A tryptophan on one of the target's helices marks this site, with an arginine and small hydrophobic residues along the same helix and a run of strands beside it. The target is ribonuclease P/MRP protein subunit POP5 from Batrachochytrium dendrobatidis, and the binder is an 80-residue minibinder. All structures and binding effects here come from computation, not experiment.

Target sequence: MVRFKNRYLLCEIIFENGKISESLNLYQILNAIKESLSTNFGVFGLGVLAISLQVKYFNPFTGLAIVRVNRDYMRLVWACVSLITAINKRICMVKVVHVGGTIKLVQSQAIKYNQTIISKLRSDLVLSGN

Starting binder: MSKEEKKAFKKIFKNIFKKMLKTFLEWAKRFGNKEDVIENLRRFLKEFKDDDDDDDGEELEKEFEKLLKEFEKELEEESQ

This is the structural model for those sequences.
Amino acid sequence: MVRFKNRYLLCEIIFENGKISESLNLYQILNAIKESLSTNFGVFGLGVLAISLQVKYFNPFTGLAIVRVNRDYMRLVWACVSLITAINKRICMVKVVHVGGTIKLVQSQAIKYNQTIISKLRSDLVLSGN
Amino acid sequence: MSKEEKKAFKKIFKNIFKKMLKTFLEWAKRFGNKEDVIENLRRFLKEFKDDDDDDDGEELEKEFEKLLKEFEKELEEESQ
């Protein structure tokens, strides 16, 4: 029997006004995704929760998260993270920036994307006079 | 996934895609990143094509591309 194939979503969580949320943790990200699944897909979303959904990585300084999901439900979870509008009552958007079949490939993309995020933060500080 | 399950799943995603467009319109207004919004939606549509080996996937992708082009037109009209 062939094993389930997994997909890893590299997600960027961007809060209103670009603020970093140092208090945000992995479980809050997972709970936001679960709520979105329940709201948007109901009973079908609950099935996805029972099977495969995990948050494997979260960096509160960059807002990057890696979400593991079964390949068959990857599009459903992609839609659900895209429909998140707030986490811990803070207004945000969640952008899927990369999808990969292995955690190593997605971690590699996360490193590259971190440099882009850091460059934007430094540019914003310079432009704002801070 | 059976053929009937694939058809039912794709119909559900049509409605979800419309919700995503509404959410991303608010995203573009609040964060001012229209091009990033459009790129994110196109990446999402690409995953439908990559996971589907039959004609039903291509028809759904074409319908989503039509909705996306209508959405892009709305974003441009709001910019004017």

The binder's first helix lies across target F41, L76, A79, L83 and M93, and its second runs past target R75, W78 and K95. Edits always refer to the binder. Each variant is built on and compared with the incumbent, the best design so far.

## Variant 1

M20V+E47D reduces predicted binding. In the first helix, V20 still meets target A79 and L83. In the second, E47 lay against target M74 and W78, whereas the shorter D47 only grazes W78. Lost reach is a plausible cause, though the two edits are not separated. The starting design stays.

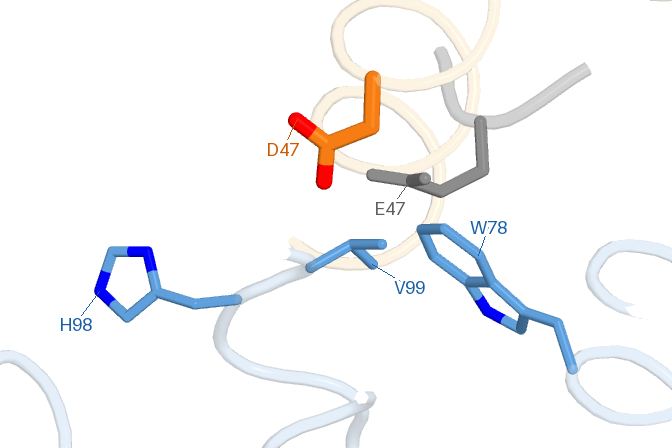
E47D near target W78, H98 and V99, with the old binder overlaid on the new pose, the old side chain gray, the new one orange and target residues blue. The close-ups each come from a single predicted structure, whose polar contacts are dashed; the description keeps to bonds found in a majority of the models.

## Variant 2

F13Y+N40K+E47Q is predicted to be severely damaging. Binder F13 sat against target F41, R75 and L76, binder N40 hydrogen-bonded to the target's V96 backbone, and E47 touched target M74 and W78. The variant cannot be placed reliably on the target, so there are no new contacts to assign blame, and it is dropped.

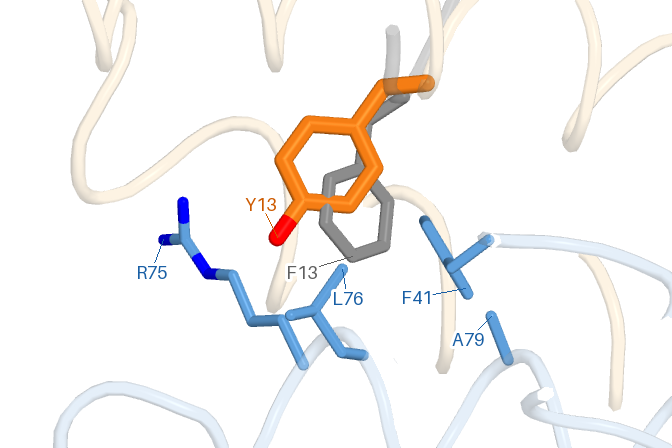
F13Y with target F41, R75, L76 and A79.

## Variant 3

F24K+W27Q+D54Y comes out ahead in the prediction. K24 keeps the contact F24 had with target S82 and adds hydrogen bonds to the backbones of target S82 and V94. Q27 gives up the tryptophan's contact with target K95, stays on M93 and bonds to the I84 backbone. In the binder's loop, Y54 reaches target R75, where D54 had no lasting contact.

Exposed backbone may suit polar side chains better than aromatic rings, but no edit earns the credit alone. All three enter the incumbent.

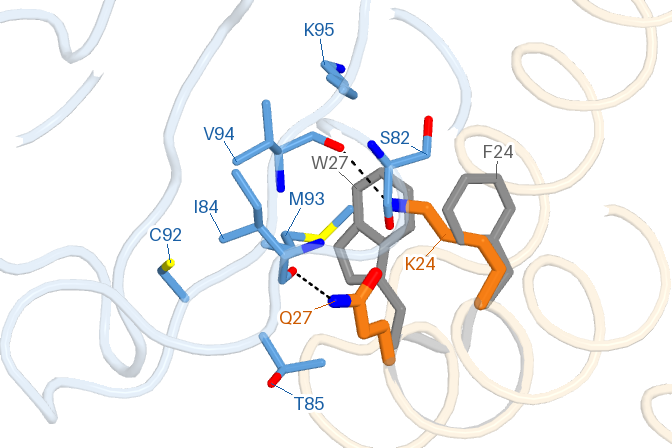
W27Q and F24K with target S82, I84, T85, C92, M93, V94 and K95.

## Variant 4

V37A+D53I is predicted to be tolerated. V37, in the second helix, only brushed target M93, so A37 has little to lose. In the loop, I53 gives up a salt bridge to target R71 but also removes a negative charge near target D72, which it now rests against. These effects may cancel. Neither edit is kept.

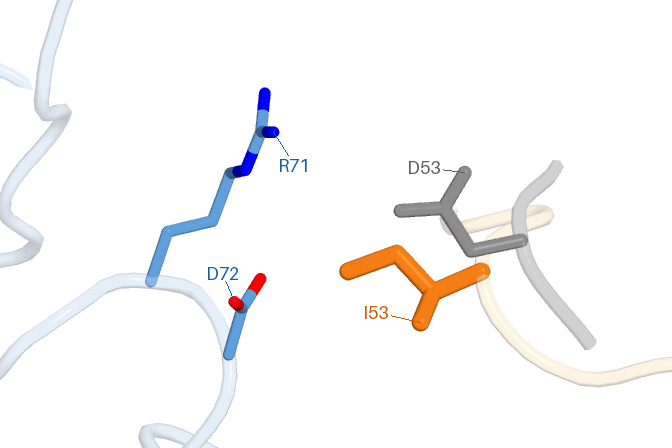
D53I with target R71 and D72.

## Variant 5

With F13Y+D36Y+N40T, the modelled interaction gets weaker. Y13 touches target R75 and L76 just as F13 did. Y36 lies against target M93 and K95 but cannot form the aspartate's salt bridge to K95, and T40 loses the asparagine's faint contacts. The missing charge pair is a reasonable suspect, and the incumbent stands.

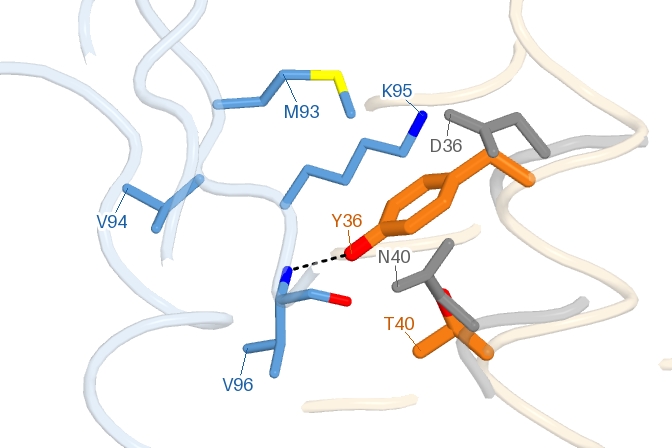
D36Y and N40T with target M93, V94, K95 and V96.

## Variant 6

F9I+I16M+M20L leaves predicted binding about unchanged. Along the first helix, I9 moves from target Y73 and L76 to target F44. M16 keeps target F41 and exchanges target N40 for A79, while L20 keeps target L83 and exchanges A79 for S82. This face seems to accept some reshuffling of sizeable hydrophobic side chains. The edits are not carried forward.

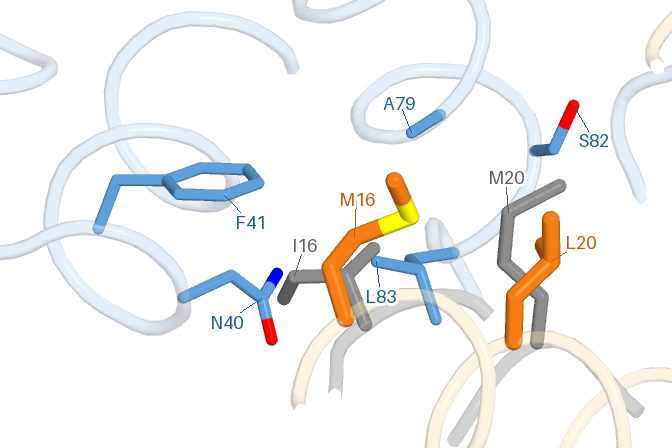
I16M and M20L with target N40, F41, A79, S82 and L83.

## Variant 7

F31N+R43D comes out behind in the prediction. F31, late in the first helix, covered target I14, F15, E16, C92 and M93, but N31 merely skims M93. R43 lay on target W78 and bonded to the V96 and V97 backbones, while D43 hardly reaches W78. Binder R30 also loses its salt bridge to target E16. Both short polar replacements leave surface uncovered, so either could contribute, and both are discarded.

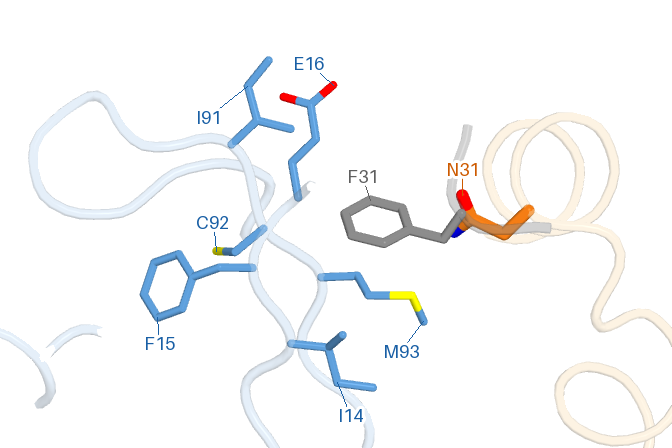
F31N with target I14, F15, E16, I91, C92 and M93.

## Variant 8

Predicted binding is essentially unchanged by K24D+N40G. D24 loses the lysine's hydrogen bonds to the target's S82 and V94 backbones, and G40 replaces an asparagine that was only loosely in contact. Binder I16 and R43 pick up target A79 and V97, respectively, which may compensate. The K24 bonds therefore look dispensable, and may not explain the gain in variant 3. The incumbent is retained.

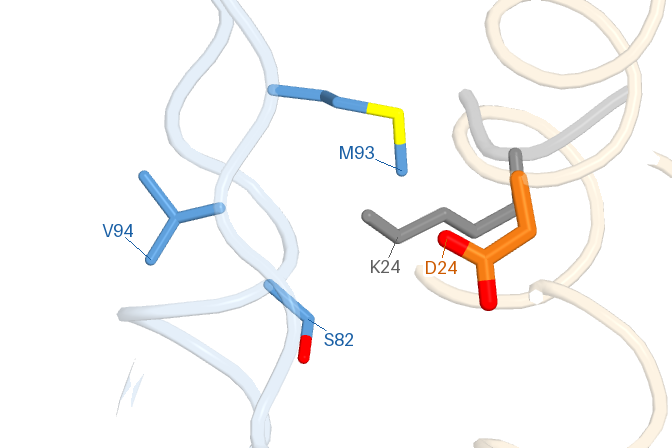
K24D with target S82, M93 and V94.

## Variant 9

F13A+F31L+F44E is predicted to be damaging. A13 largely withdraws from target R75 and L76, and L31 keeps only target E16 and M93. In the second helix, E44 gains a hydrogen bond to target W78 but loses the phenylalanine's contact with A79. That bond and new packing by binder F9 and F17 apparently cannot replace the three rings, and the variant is set aside.

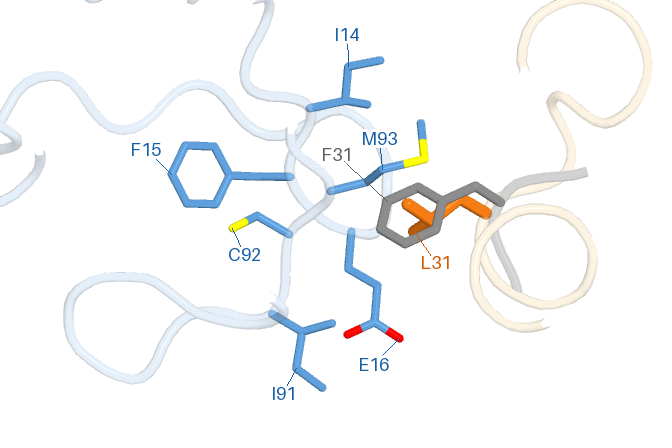
F31L with target I14, F15, E16, I91, C92 and M93.

## Variant 10

Q27T+R30H+F31H+R43K makes the modelled interaction much weaker. T27 loses the hydrogen bond to the target's I84 backbone, H30 leaves target E16 and I91, and H31 touches only E16. K43 keeps a bond to the target's V97 backbone but lets go of W78 and V96. The large drop probably reflects several losses together, including the salt bridge to target E16. Nothing is kept.

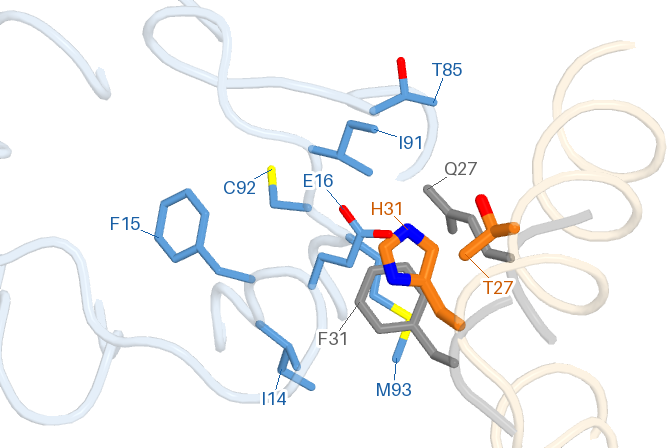
F31H and Q27T with target I14, F15, E16, T85, I91, C92 and M93.

## Variant 11

I12V+T23A+F31M reduces predicted binding. V12 still meets target F41, but A23 almost loses the threonine's contact with target L83, and M31 reaches only target I14 and M93. Like leucine, methionine is hydrophobic yet covers less of this patch, suggesting that the broad phenyl ring matters. The incumbent holds.

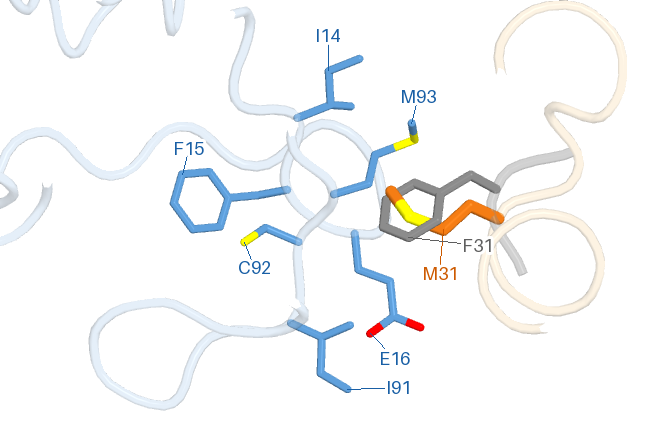
F31M with target I14, F15, E16, I91, C92 and M93.

## Variant 12

I16L+D36E+R43M+E47S is predicted to be advantageous. L16 adds target A79 to its contacts with target N40 and F41, and E36 preserves the salt bridge to target K95. M43 trades the arginine's backbone hydrogen bonds for packing across target W78, V96 and V97. S47 leaves target M74, stays on W78 and adds a side-chain hydrogen bond to R75. Binder Y54 loses its contact with target R75.

A flexible nonpolar chain plausibly suits the tryptophan and valines, though the gain belongs to the group. All four edits join the incumbent.

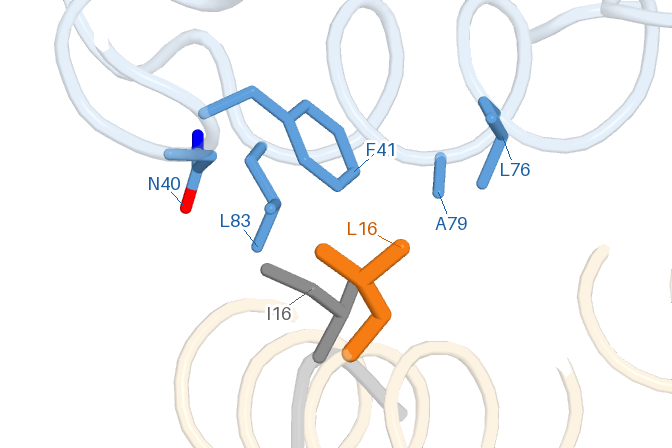
I16L with target N40, F41, L76, A79 and L83.

## Variant 13

The modelled interaction weakens with L16S+Q27T. S16 keeps target F41 but no longer reaches target N40 or A79. T27 stays on target M93 and again lacks the bond to the I84 backbone. Both replacements seem too short to do their predecessors' work, and neither is adopted.

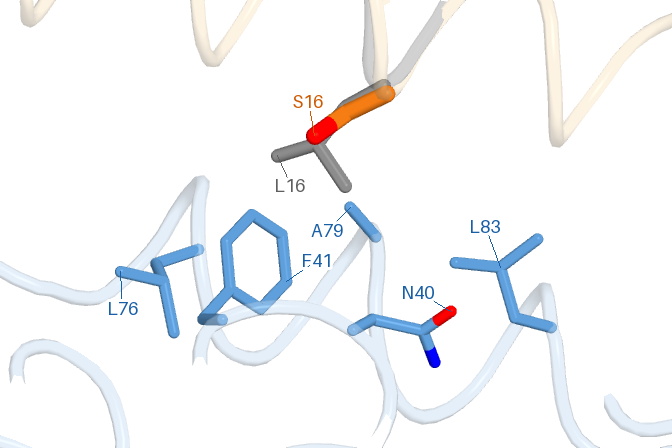
L16S with target N40, F41, L76, A79 and L83.

## Variant 14

F13Y+L25R improves predicted binding. Y13 keeps its ring against target R75 and L76 and now hydrogen-bonds to the L76 backbone. Position 25 has no stable target contact as either leucine or arginine.

The new bond is the visible gain, but an indirect effect of R25 cannot be excluded. F13Y also appears in variants 2 and 5, which fall behind with different companion edits, and in variant 5 this bond is absent. Any benefit may therefore depend on context. Both edits pass into the incumbent.

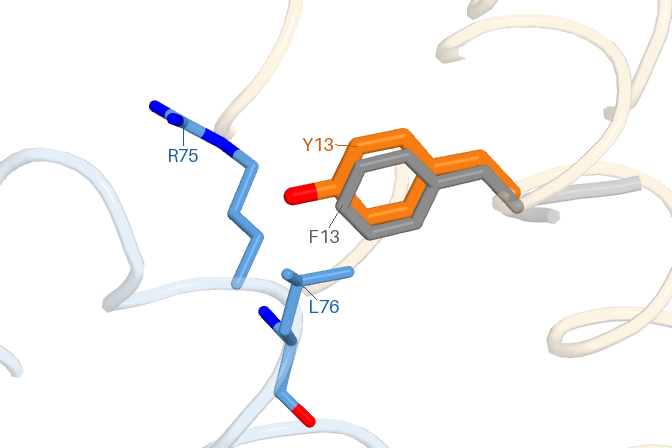
F13Y with target R75 and L76.

## Variant 15

M43A+F48Q comes out behind in the prediction. A43 still touches target W78 but falls short of V96 and V97. Q48 stays against target R75 without an aromatic ring, and neighbouring binder S47 loses its hydrogen bonds to that arginine. Either change could loosen the second helix's hold, and the incumbent remains.

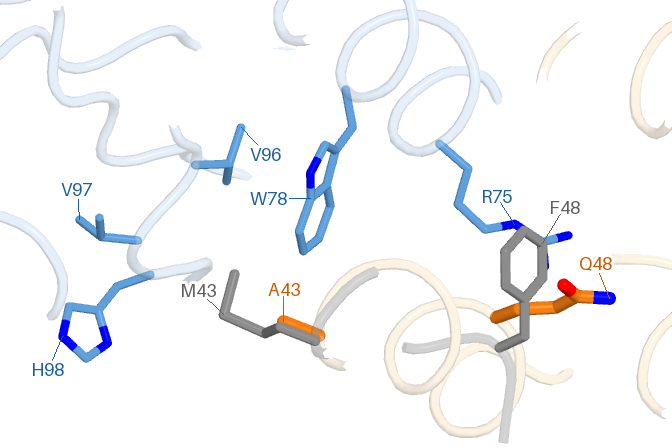
M43A and F48Q with target R75, W78, V96, V97 and H98.

## Variant 16

M20K+K24R+Q27K+F44L sharply reduces predicted binding. In the incumbent, M20 covers target A79 and L83, K24 and Q27 bond to target backbone, and F44 lies on target R75, W78 and A79. The variant yields no trustworthy pose, so contacts cannot explain the loss. Placing a lysine on the hydrophobic patch under position 20 is one possible cause. The edits are rejected.

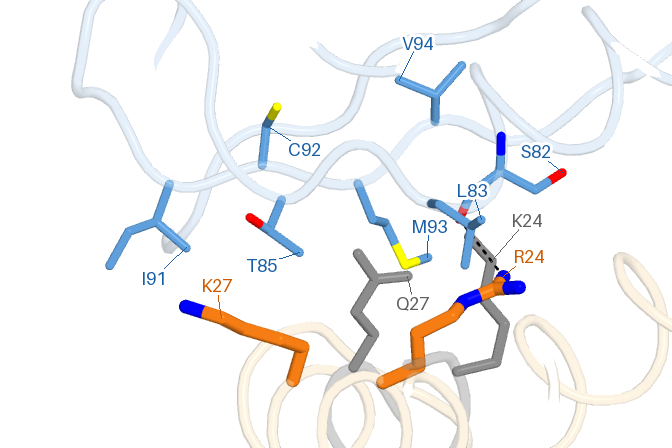
Q27K and K24R with target S82, L83, T85, I91, C92, M93 and V94.

## The resulting design

The best design is variant 14, which carries F13Y+I16L+F24K+L25R+W27Q+D36E+R43M+E47S+D54Y. Its predicted binding is far better than that of the start, and its interface is modelled with confidence.

Final binder: MSKEEKKAFKKIYKNLFKKMLKTKREQAKRFGNKEEVIENLRMFLKSFKDDDDYDDGEELEKEFEKLLKEFEKELEEESQ

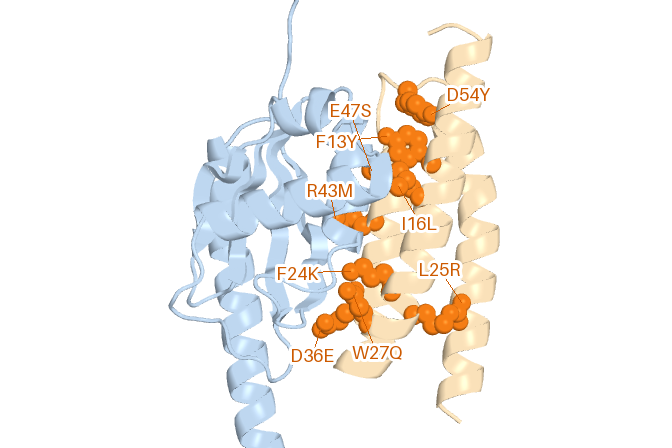
The whole final complex, with the target pale blue, the binder pale orange and side chains that differ from the start as orange spheres.

## What the target wants

Most edits come in groups, so preferences at single positions are inferences. The predictions favor a hydrophobic centre: sizeable aliphatic side chains at binder 16 and 20 over target F41, A79 and L83, methionine at 43 across target W78, V96 and V97, and aromatic rings at 13, 44 and 48 around target R75. Phenylalanine at 31, covering the patch around target I14 and M93, has the most repeated support, since every variant replacing it falls behind.

Around that centre, the predictions favor polar groups that reach a partner: Q27 to the target's I84 backbone, R30 to target E16, an acid at 36 to target K95, S47 to target R75, and Y13 where it can bond to the target's L76 backbone. Binder positions 9, 24, 37 and 53 look more permissive, and 40 accepts glycine in the one variant that tries it.

The predictions argue against cutting 13, 16 or 43 down to small residues, shortening Q27, removing the charge at 30 or 36, and putting charged side chains at 20 or 44.